Mutating a nanobody against a glycoside hydrolase

The target is a glycoside hydrolase from Mycolicibacterium agri: MQVDTILAARAVSAAFPEILDIGGVRSDPLKWHPHGLAIDVMIPNARSEEGKALGDSVLAYVLANAERFGVVHAIWRQTIYRPDGSKRVMKSRGSDTANHYDHVHVATKGGGYPSEGQTFLR

The starting nanobody, numbered sequentially along its chain, is: QVQLVESGGGLVQSGDSLRLSCTASGRISSFDNMGWYRQAPGKRRELVADINSNGKLKYADSVKGRFTISRDNTKDTVYLQMNSLKPEDTAVYYCNADNLDDERSYWGKGTQVTVSS

Here is the predicted structure of the unmutated complex.
């Protein structure tokens, strides 16, 4: 993962102990995950009221820290959010996972790849 | 099918300017973002500049103040003005566009920029 994406992942993990799984680099027709520009913050029991509230809190956190993490957008519950406060409802892709109902997707500008031994001070 | 075609690369001297163009075969207003990535020899592809559908600009720290991204919706074209070029700017430059609803990133074939000292 690129440096901004690593910072976002570590910060979310520290701030939300309920989060047990954060996905990173994977194959995708979109550039974000393959190029180390995105994470998937998996939300436990995401369809429950508790899960929805947790996902909403994760979303708010990453948007509030968007400059620090280099966030360009986040996707939660079929809605894309941008740091400028704008949002739009996305076209349905036919499943909960494809529509981001089970995770919060966070995309960053990347900031380049860490060198060996690089320390992240955030 | 969306196609992105870059032009304007070349060999230049340190301190020179170049202007890259990227023309889309479809409407650029339909993309959530468009921009430029670069890949230097032995490195992975990294952001140079991006413009989103709301007009918000993003730049890599290494190019801020030297490079300017712009777009012309009437020509379905995105530009990268590169000033004060340095040898470390040497790379293949790729045009990129995303359609998040279609879950698709589009890439041009790339254009070589070489900056000699």
């Amino acid at each position: 993962m690129q440096v901004d994406t690593i910072l976002a992942a570590r910060a979310v993990s520290a701030a939300f102990p309920e989060i047990l799984d954060i996905g990173g680099v994977r194959s995708d027709p979109l550039k974000w995950h393959p190029h180390g520009l995105a994470i998937d913050v998996m939300i436990p029991n995401a369809r429950s009221e508790e899960g929805k509230a947790l996902g909403d809190s994760v979303l708010a956190y990453v948007l509030a820290n968007a400059e620090r993490f280099g966030v360009v957008h986040a996707i939660w519950r079929q809605t894309i959010y941008r740091p400028d406060g704008s949002k739009r409802v996305m076209k349905s892709r036919g499943s909960d996972t494809a529509n981001h109902y089970d995770h919060v997707h966070v995309a960053t500008k990347g900031g380049g790849y860490p060198s060996e031994g690089q320390t992240f001070l955030r | 099918q969306v196609q992105l075609v870059e032009s304007g690369g070349g060999l230049v001297q340190s301190g020179d300017s170049l202007r890259l163009s990227c023309t889309a075969s479809g409407r650029i207003s339909s993309f959530d973002n468009m921009g430029w990535y670069r890949q230097a020899p032995g490195k992975r592809r990294e952001l140079v500049a991006d413009i989103n559908s709301n007009g918000k600009l993003k730049y890599a720290d290494s190019v801020k103040g030297r490079f300017t991204i712009s777009r012309d919706n009437t020509k379905d074209t995105v530009y990268l003005q590169m000033n004060s070029l340095k040898p470390e700017d040497t790379a293949v430059y790729y045009c990129n566009a995303d359609n998040l609803d279609d879950e698709r990133s589009y890439w041009g074939k790339g254009t070589q920029v070489t900056v000699s000292s």

All structures and binding outcomes here are predictions, and none has been tested by experiment.

What does S105->D do in the binder's CDR3? S105 rests against target L30 and K31 and hydrogen-bonds to the backbones of P29 and K31. Predicted binding is much weaker, so the starting design remains the parent, the best design so far. The aspartate loses the backbone bond to P29, and binder D98 and L100 lose contact with target L30. A larger, charged side chain probably disturbs a close fit.

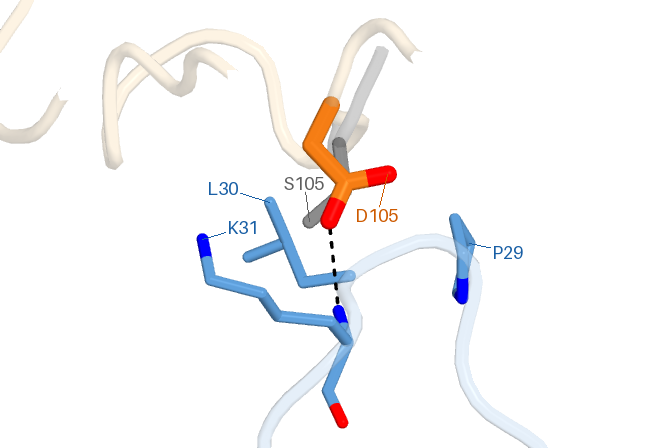
S105->D beside target P29, L30 and K31, with the old side chain gray, the new one orange and target residues blue. Throughout, dashed lines are the polar contacts of just the one model drawn; only those that persist from model to model count as bonds in the text.

How does L100->I fare in the same loop? The leucine touches target L30, H73 and I80, and its backbone hydrogen-bonds to R93. Predicted affinity increases, and this variant becomes the parent. Isoleucine keeps the backbone bond but loses the leucine's packing, so the contacts do not explain the gain. Branching nearer the backbone may favor a useful loop shape.

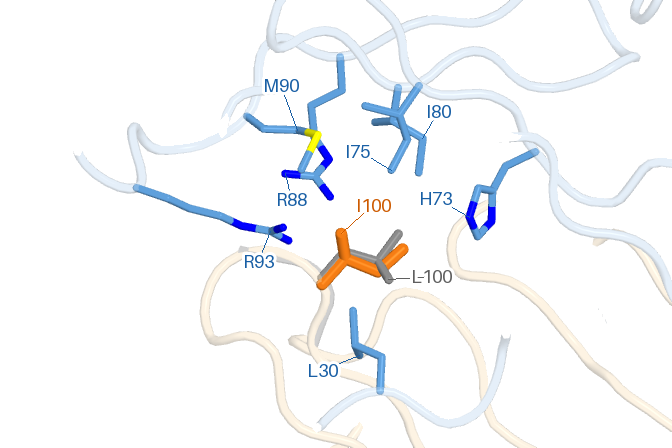
L100->I among target L30, H73, I80 and R93.

What if that position becomes aromatic, with I100->Y? The parent's I100 meets target R93 through a backbone hydrogen bond. The modelled interface deteriorates sharply, and I100 stays. The binder shifts, the backbone of Y100 bonds to target R82 instead, and binder D32 loses its own backbone bond to R82. The ring may be too bulky for the original arrangement.

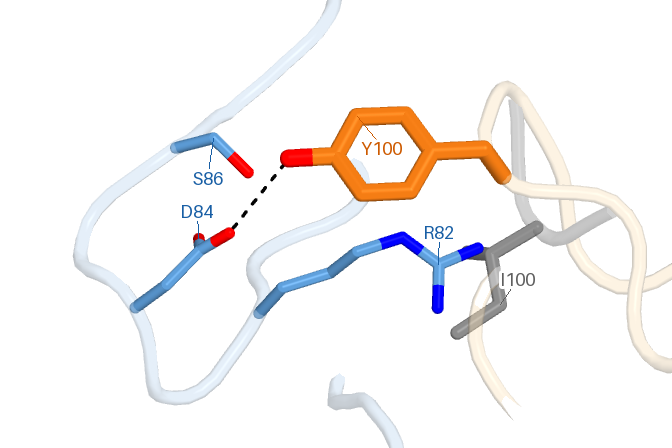
I100->Y near target R82, D84 and S86, with the old binder laid onto the new pose.

What comes of pairing D32->E in CDR1 with I100->L? Binder D32 forms salt bridges with target R82 and R88 and a backbone hydrogen bond to R82, while I100 bonds to target R93. The pair is predicted to bind far more weakly and is dropped. E32 keeps the salt bridges and reaches target I80 but loses the backbone bond; L100 keeps its bond and touches target L30. Either the longer acid or the return to leucine could be responsible, or both.

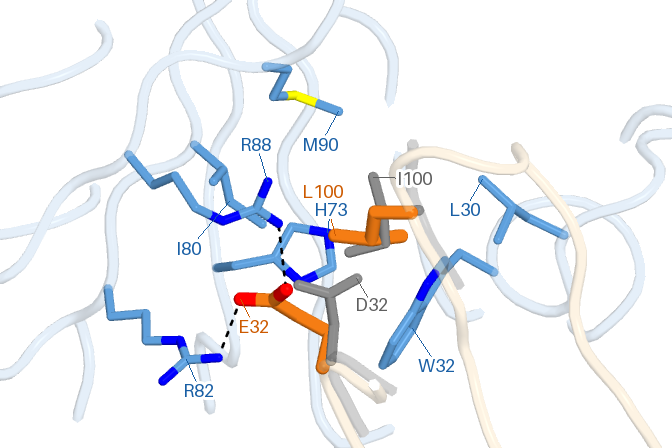
D32->E and I100->L with target L30, I80, R82 and R88.

How does the binder respond to N52->Q with D98->G? N52, in CDR2, lies against target R82. D98, in CDR3, nestles against target L30, K31 and W32, forming a salt bridge with the lysine and a hydrogen bond with the tryptophan. Predicted affinity decreases steeply, and the parent stands. The variant cannot be placed reliably on the target, so its contacts are unknown. Removing the aspartate is a plausible cause, though this trial cannot separate the mutations.

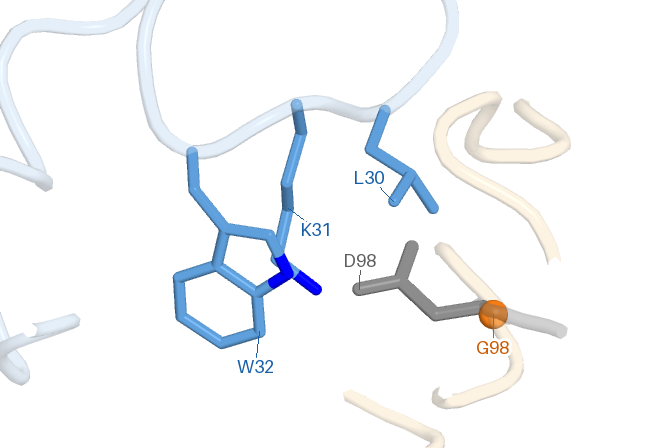
D98->G near target L30, K31 and W32, with the variant laid onto the earlier design's pose.

What about D98->T on its own? This replaces the acid that bonds to target K31 and W32 with a neutral, branched side chain. The mutation is predicted to weaken binding greatly, so D98 is retained. Again no dependable pose emerges. With binder N52 untouched, the loss traces to position 98, where a hydroxyl apparently cannot stand in for a carboxylate facing a lysine.

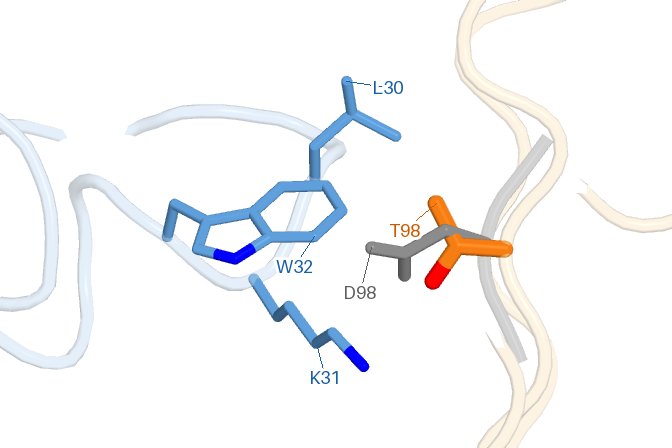
D98->T beside target L30, K31 and W32.

What happens with D32->Y? The binder's aspartate pairs with the positive charges of target R82 and R88. Predicted binding is far weaker, and the parent is unchanged. The tyrosine finds no lasting partner, the binder moves, and its N52 and S53 both lose hold of target R82. A large neutral ring probably suits these arginines much less than a compact acid does.

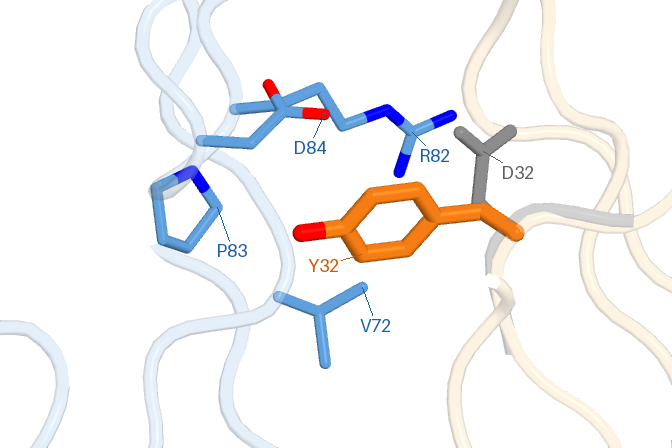
D32->Y near target V72, R82, P83 and D84, with the old binder laid onto the new pose.

What do D102->E and E103->R do together in CDR3? D102 only grazes target K91, while E103 forms a salt bridge with target R93. The modelled interface improves, and both mutations join I100 in the parent. E102 makes no consistent contact here. R103 forms a salt bridge with target D28 and lies along P29, L30 and R93, although it comes near the positive charges of R26 and R93. Its new contacts may outweigh that repulsion, but the gain belongs to the pair.

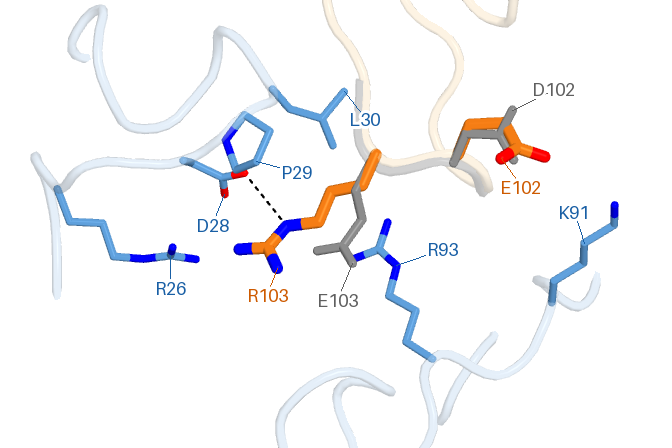
D102->E and E103->R among target R26, D28, P29, L30, K91 and R93.

How does S105->V affect this new parent? The serine touches target L30 and hydrogen-bonds to the backbones of P29 and K31. There is a large decrease in predicted affinity, so S105 stays. No trustworthy pose is found for the variant. Valine has no hydroxyl to offer the target backbone, and its branched side chain may crowd the site.

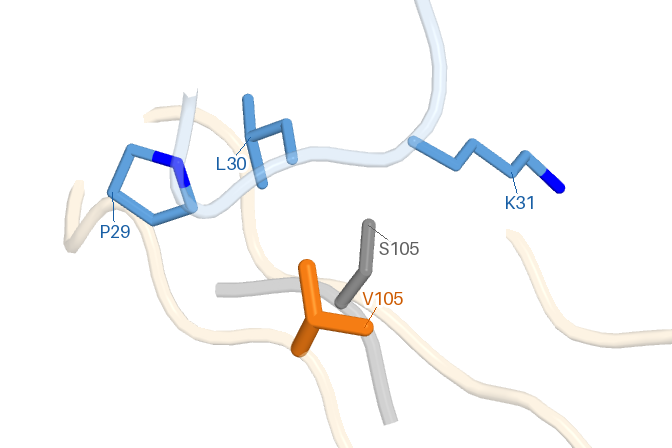
S105->V next to target P29, L30 and K31.

What follows from D101->L? This CDR3 aspartate forms a salt bridge with target R88, and it both touches K91 and hydrogen-bonds to its backbone. The variant is predicted to bind much more weakly and is set aside. Its placement is too uncertain to read contacts from. Leucine has a similar shape but can make neither polar interaction, which likely accounts for the loss.

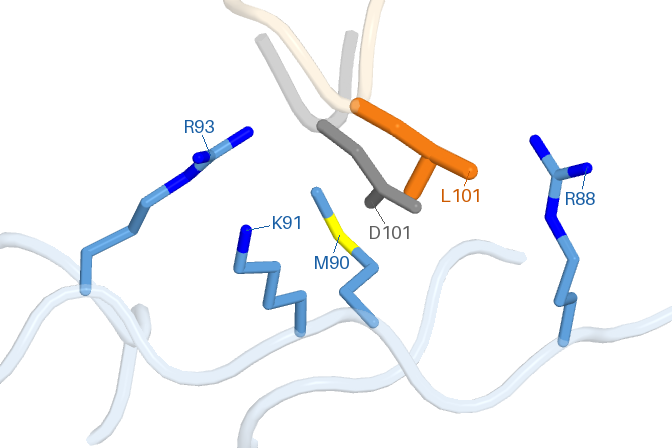
D101->L with target R88, M90, K91 and R93.

What does a small polar residue do in CDR1, with D32->S? In the current parent, D32 has a salt bridge to target R88 and a backbone hydrogen bond to R82. The modelled interface deteriorates markedly, and D32 is kept. Serine preserves the backbone bond but loses the salt bridge, and binder D101 comes away from target K91. Taken with the glutamate and tyrosine variants, this suggests that position 32 needs a negative charge, perhaps at aspartate's length.

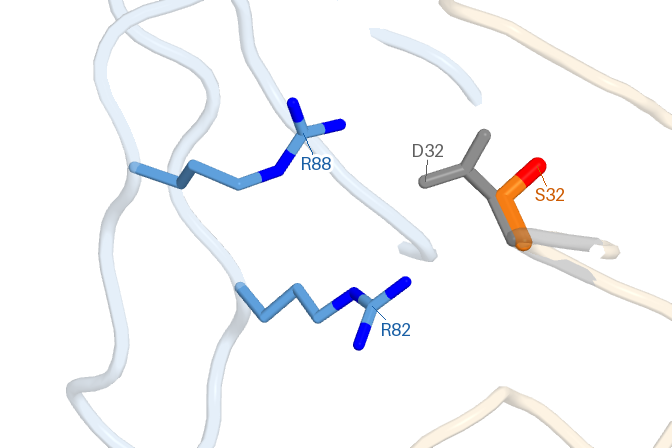
D32->S beside target R82 and R88.

How does S105->R turn out? The serine sits by target L30, bonded to the backbone on either side of it. Predicted binding is much weaker, leaving the parent as it was. The arginine variant has no well-defined pose. A long side chain probably lacks room here, and its positive charge may also be unwelcome beside target K31.

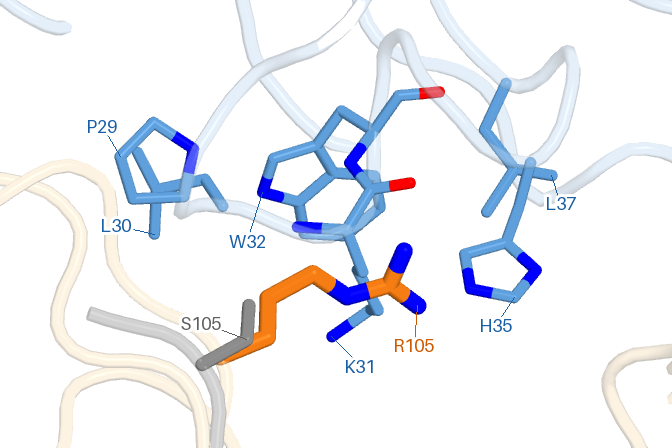
S105->R near target P29, L30, K31 and H35, with the variant laid onto the earlier design's pose.

What results from S53->L with D98->Y? S53, in CDR2, hydrogen-bonds to target R82, and D98 engages target L30, K31 and W32. Together the mutations are predicted to weaken binding severely, and neither is carried forward. No reliable complex is available to inspect. Losing the acid at position 98 could be enough, as the threonine variant suggests, so the effect of L53 remains unknown.

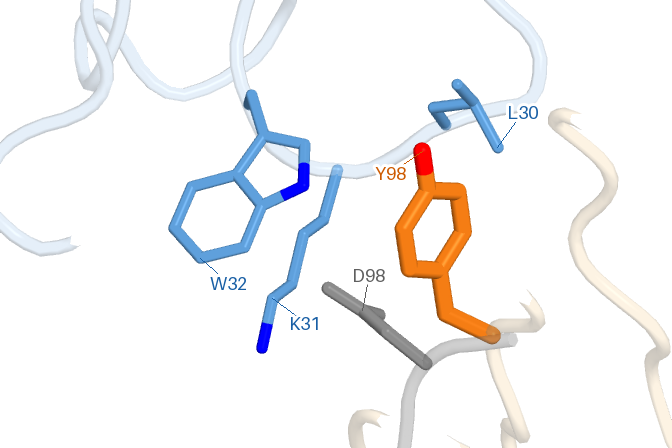
D98->Y beside target L30, K31 and W32.

What is the effect of K58->Y in CDR2? The binder's lysine lies against target V72 and K109. Predicted binding is stronger, and Y58 enters the parent. The tyrosine still touches V72, and the backbone of neighboring binder Y59 gains a hydrogen bond to K109, although binder N33 and D98 lose packing against target W32. A ring may suit the hydrophobic valine better, and removing a positive charge beside K109 may also help.

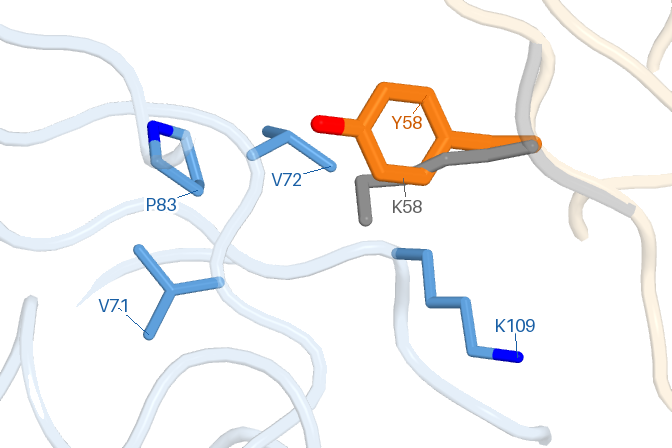
K58->Y with target V71, V72, P83 and K109.

What if E102->Y is combined with R103->E? In this parent, E102 forms a salt bridge with target K91, while R103 pairs with target D28 and touches P29, L30 and R93. Predicted affinity is about the same, so the parent is retained. Y102 only brushes K91, and E103 regains its salt bridge to R93 while sitting near the like charge of D28. Because the target offers both charges here, position 103 may simply trade partners, though the two mutations could also offset each other.

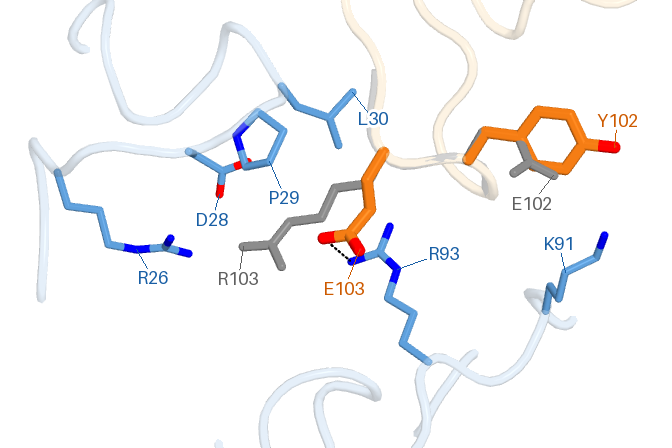
E102->Y and R103->E among target R26, D28, K91 and R93.

What does shortening a CDR3 side chain with R104->A do? The arginine makes only glancing contact with target P29 and L30. Predicted binding is essentially unchanged, and R104 stays. Alanine skims the same residues, and binder N33 picks up contact with target W32. The long side chain seems to contribute little to the interface.

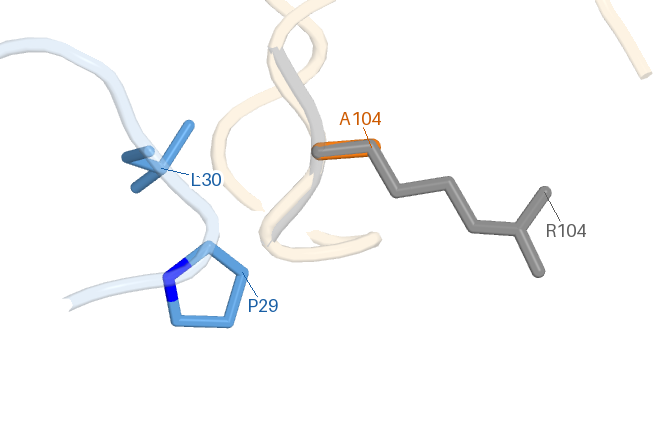
R104->A near target P29 and L30.

And what about N33->Q in CDR1? The asparagine is just within reach of target K31 and W32. The modelled interface is about as good as before, so the mutation is not adopted. Glutamine settles against W32, presumably thanks to its extra length, but that contact brings no evident benefit.

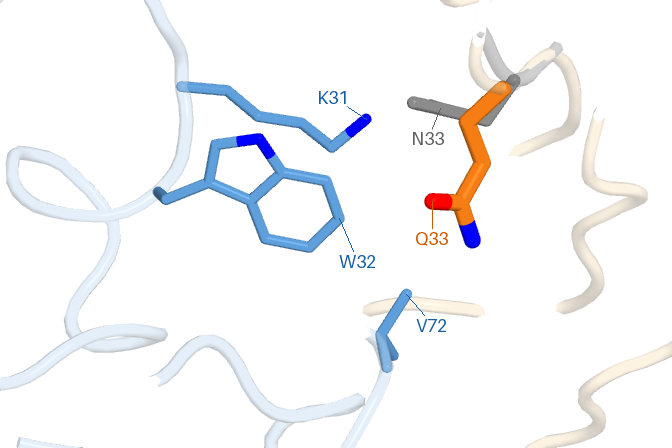
N33->Q with target K31, W32 and V72.

How do R104->M and S105->Y fare together? R104 lightly contacts target P29 and L30, while S105 sits against target L30 and K31 and hydrogen-bonds to the backbones of P29 and K31. Predicted affinity decreases greatly, and the parent is kept. M104 hardly reaches L30, and Y105 lies on P29 and L30 without either hydrogen bond. Binder Y59 also loses its bond to target K109. Since position 104 tolerates alanine and every other replacement of S105 is costly, the tyrosine is the likelier cause.

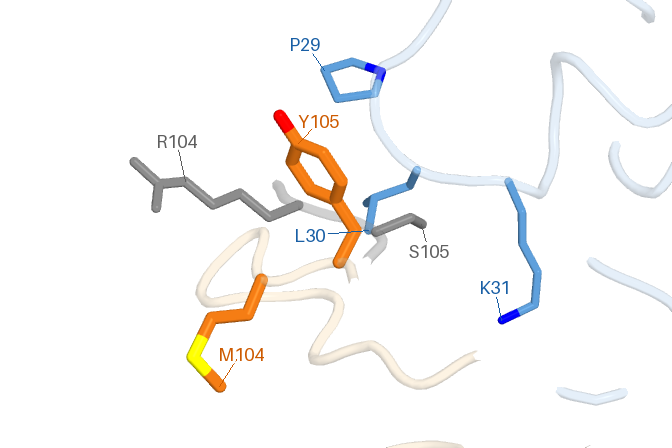
R104->M and S105->Y beside target P29, L30 and K31.

The best design overall carries K58->Y, L100->I, D102->E and E103->R, and is predicted to bind much more tightly than the starting nanobody, with a confidently modelled interface. Its sequence is: QVQLVESGGGLVQSGDSLRLSCTASGRISSFDNMGWYRQAPGKRRELVADINSNGKLYYADSVKGRFTISRDNTKDTVYLQMNSLKPEDTAVYYCNADNIDERRSYWGKGTQVTVSS

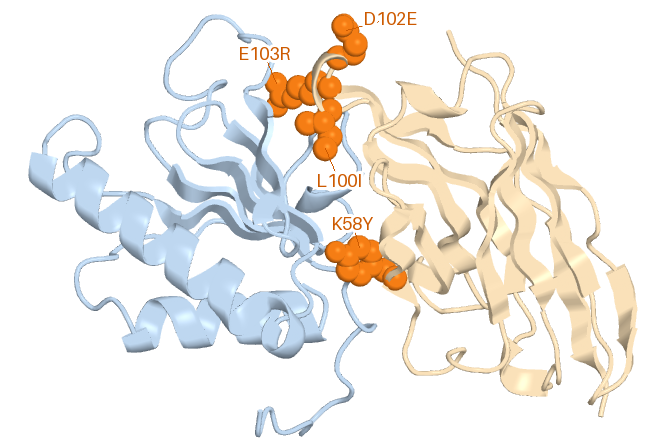
The final complex, with the target pale blue, the binder pale orange and the side chains that differ from the start as orange spheres.

Against this target, the predictions favor a binder that meets basic residues with short acids: D32 and D101 at target R88, and D98 at target K31 and W32. They also favor a small serine at binder position 105, hydrogen-bonded to the target backbone at P29 and K31. Isoleucine is preferred over leucine or tyrosine at position 100, and tyrosine over lysine at position 58, beside target V72 and K109.

Binder positions 33 and 104 appear more forgiving, and positions 102 and 103 accept more than one combination, with glutamate and arginine in the best design. Binder N52, S53 and N54 meet target R82, D84 and S86, and framework residues such as Y37, D61 and W107 extend the interface, but none of these is tested alone. The changes the predictions advise against are removing the charge at positions 32, 98 or 101, enlarging position 105, and placing a bulky ring at position 100.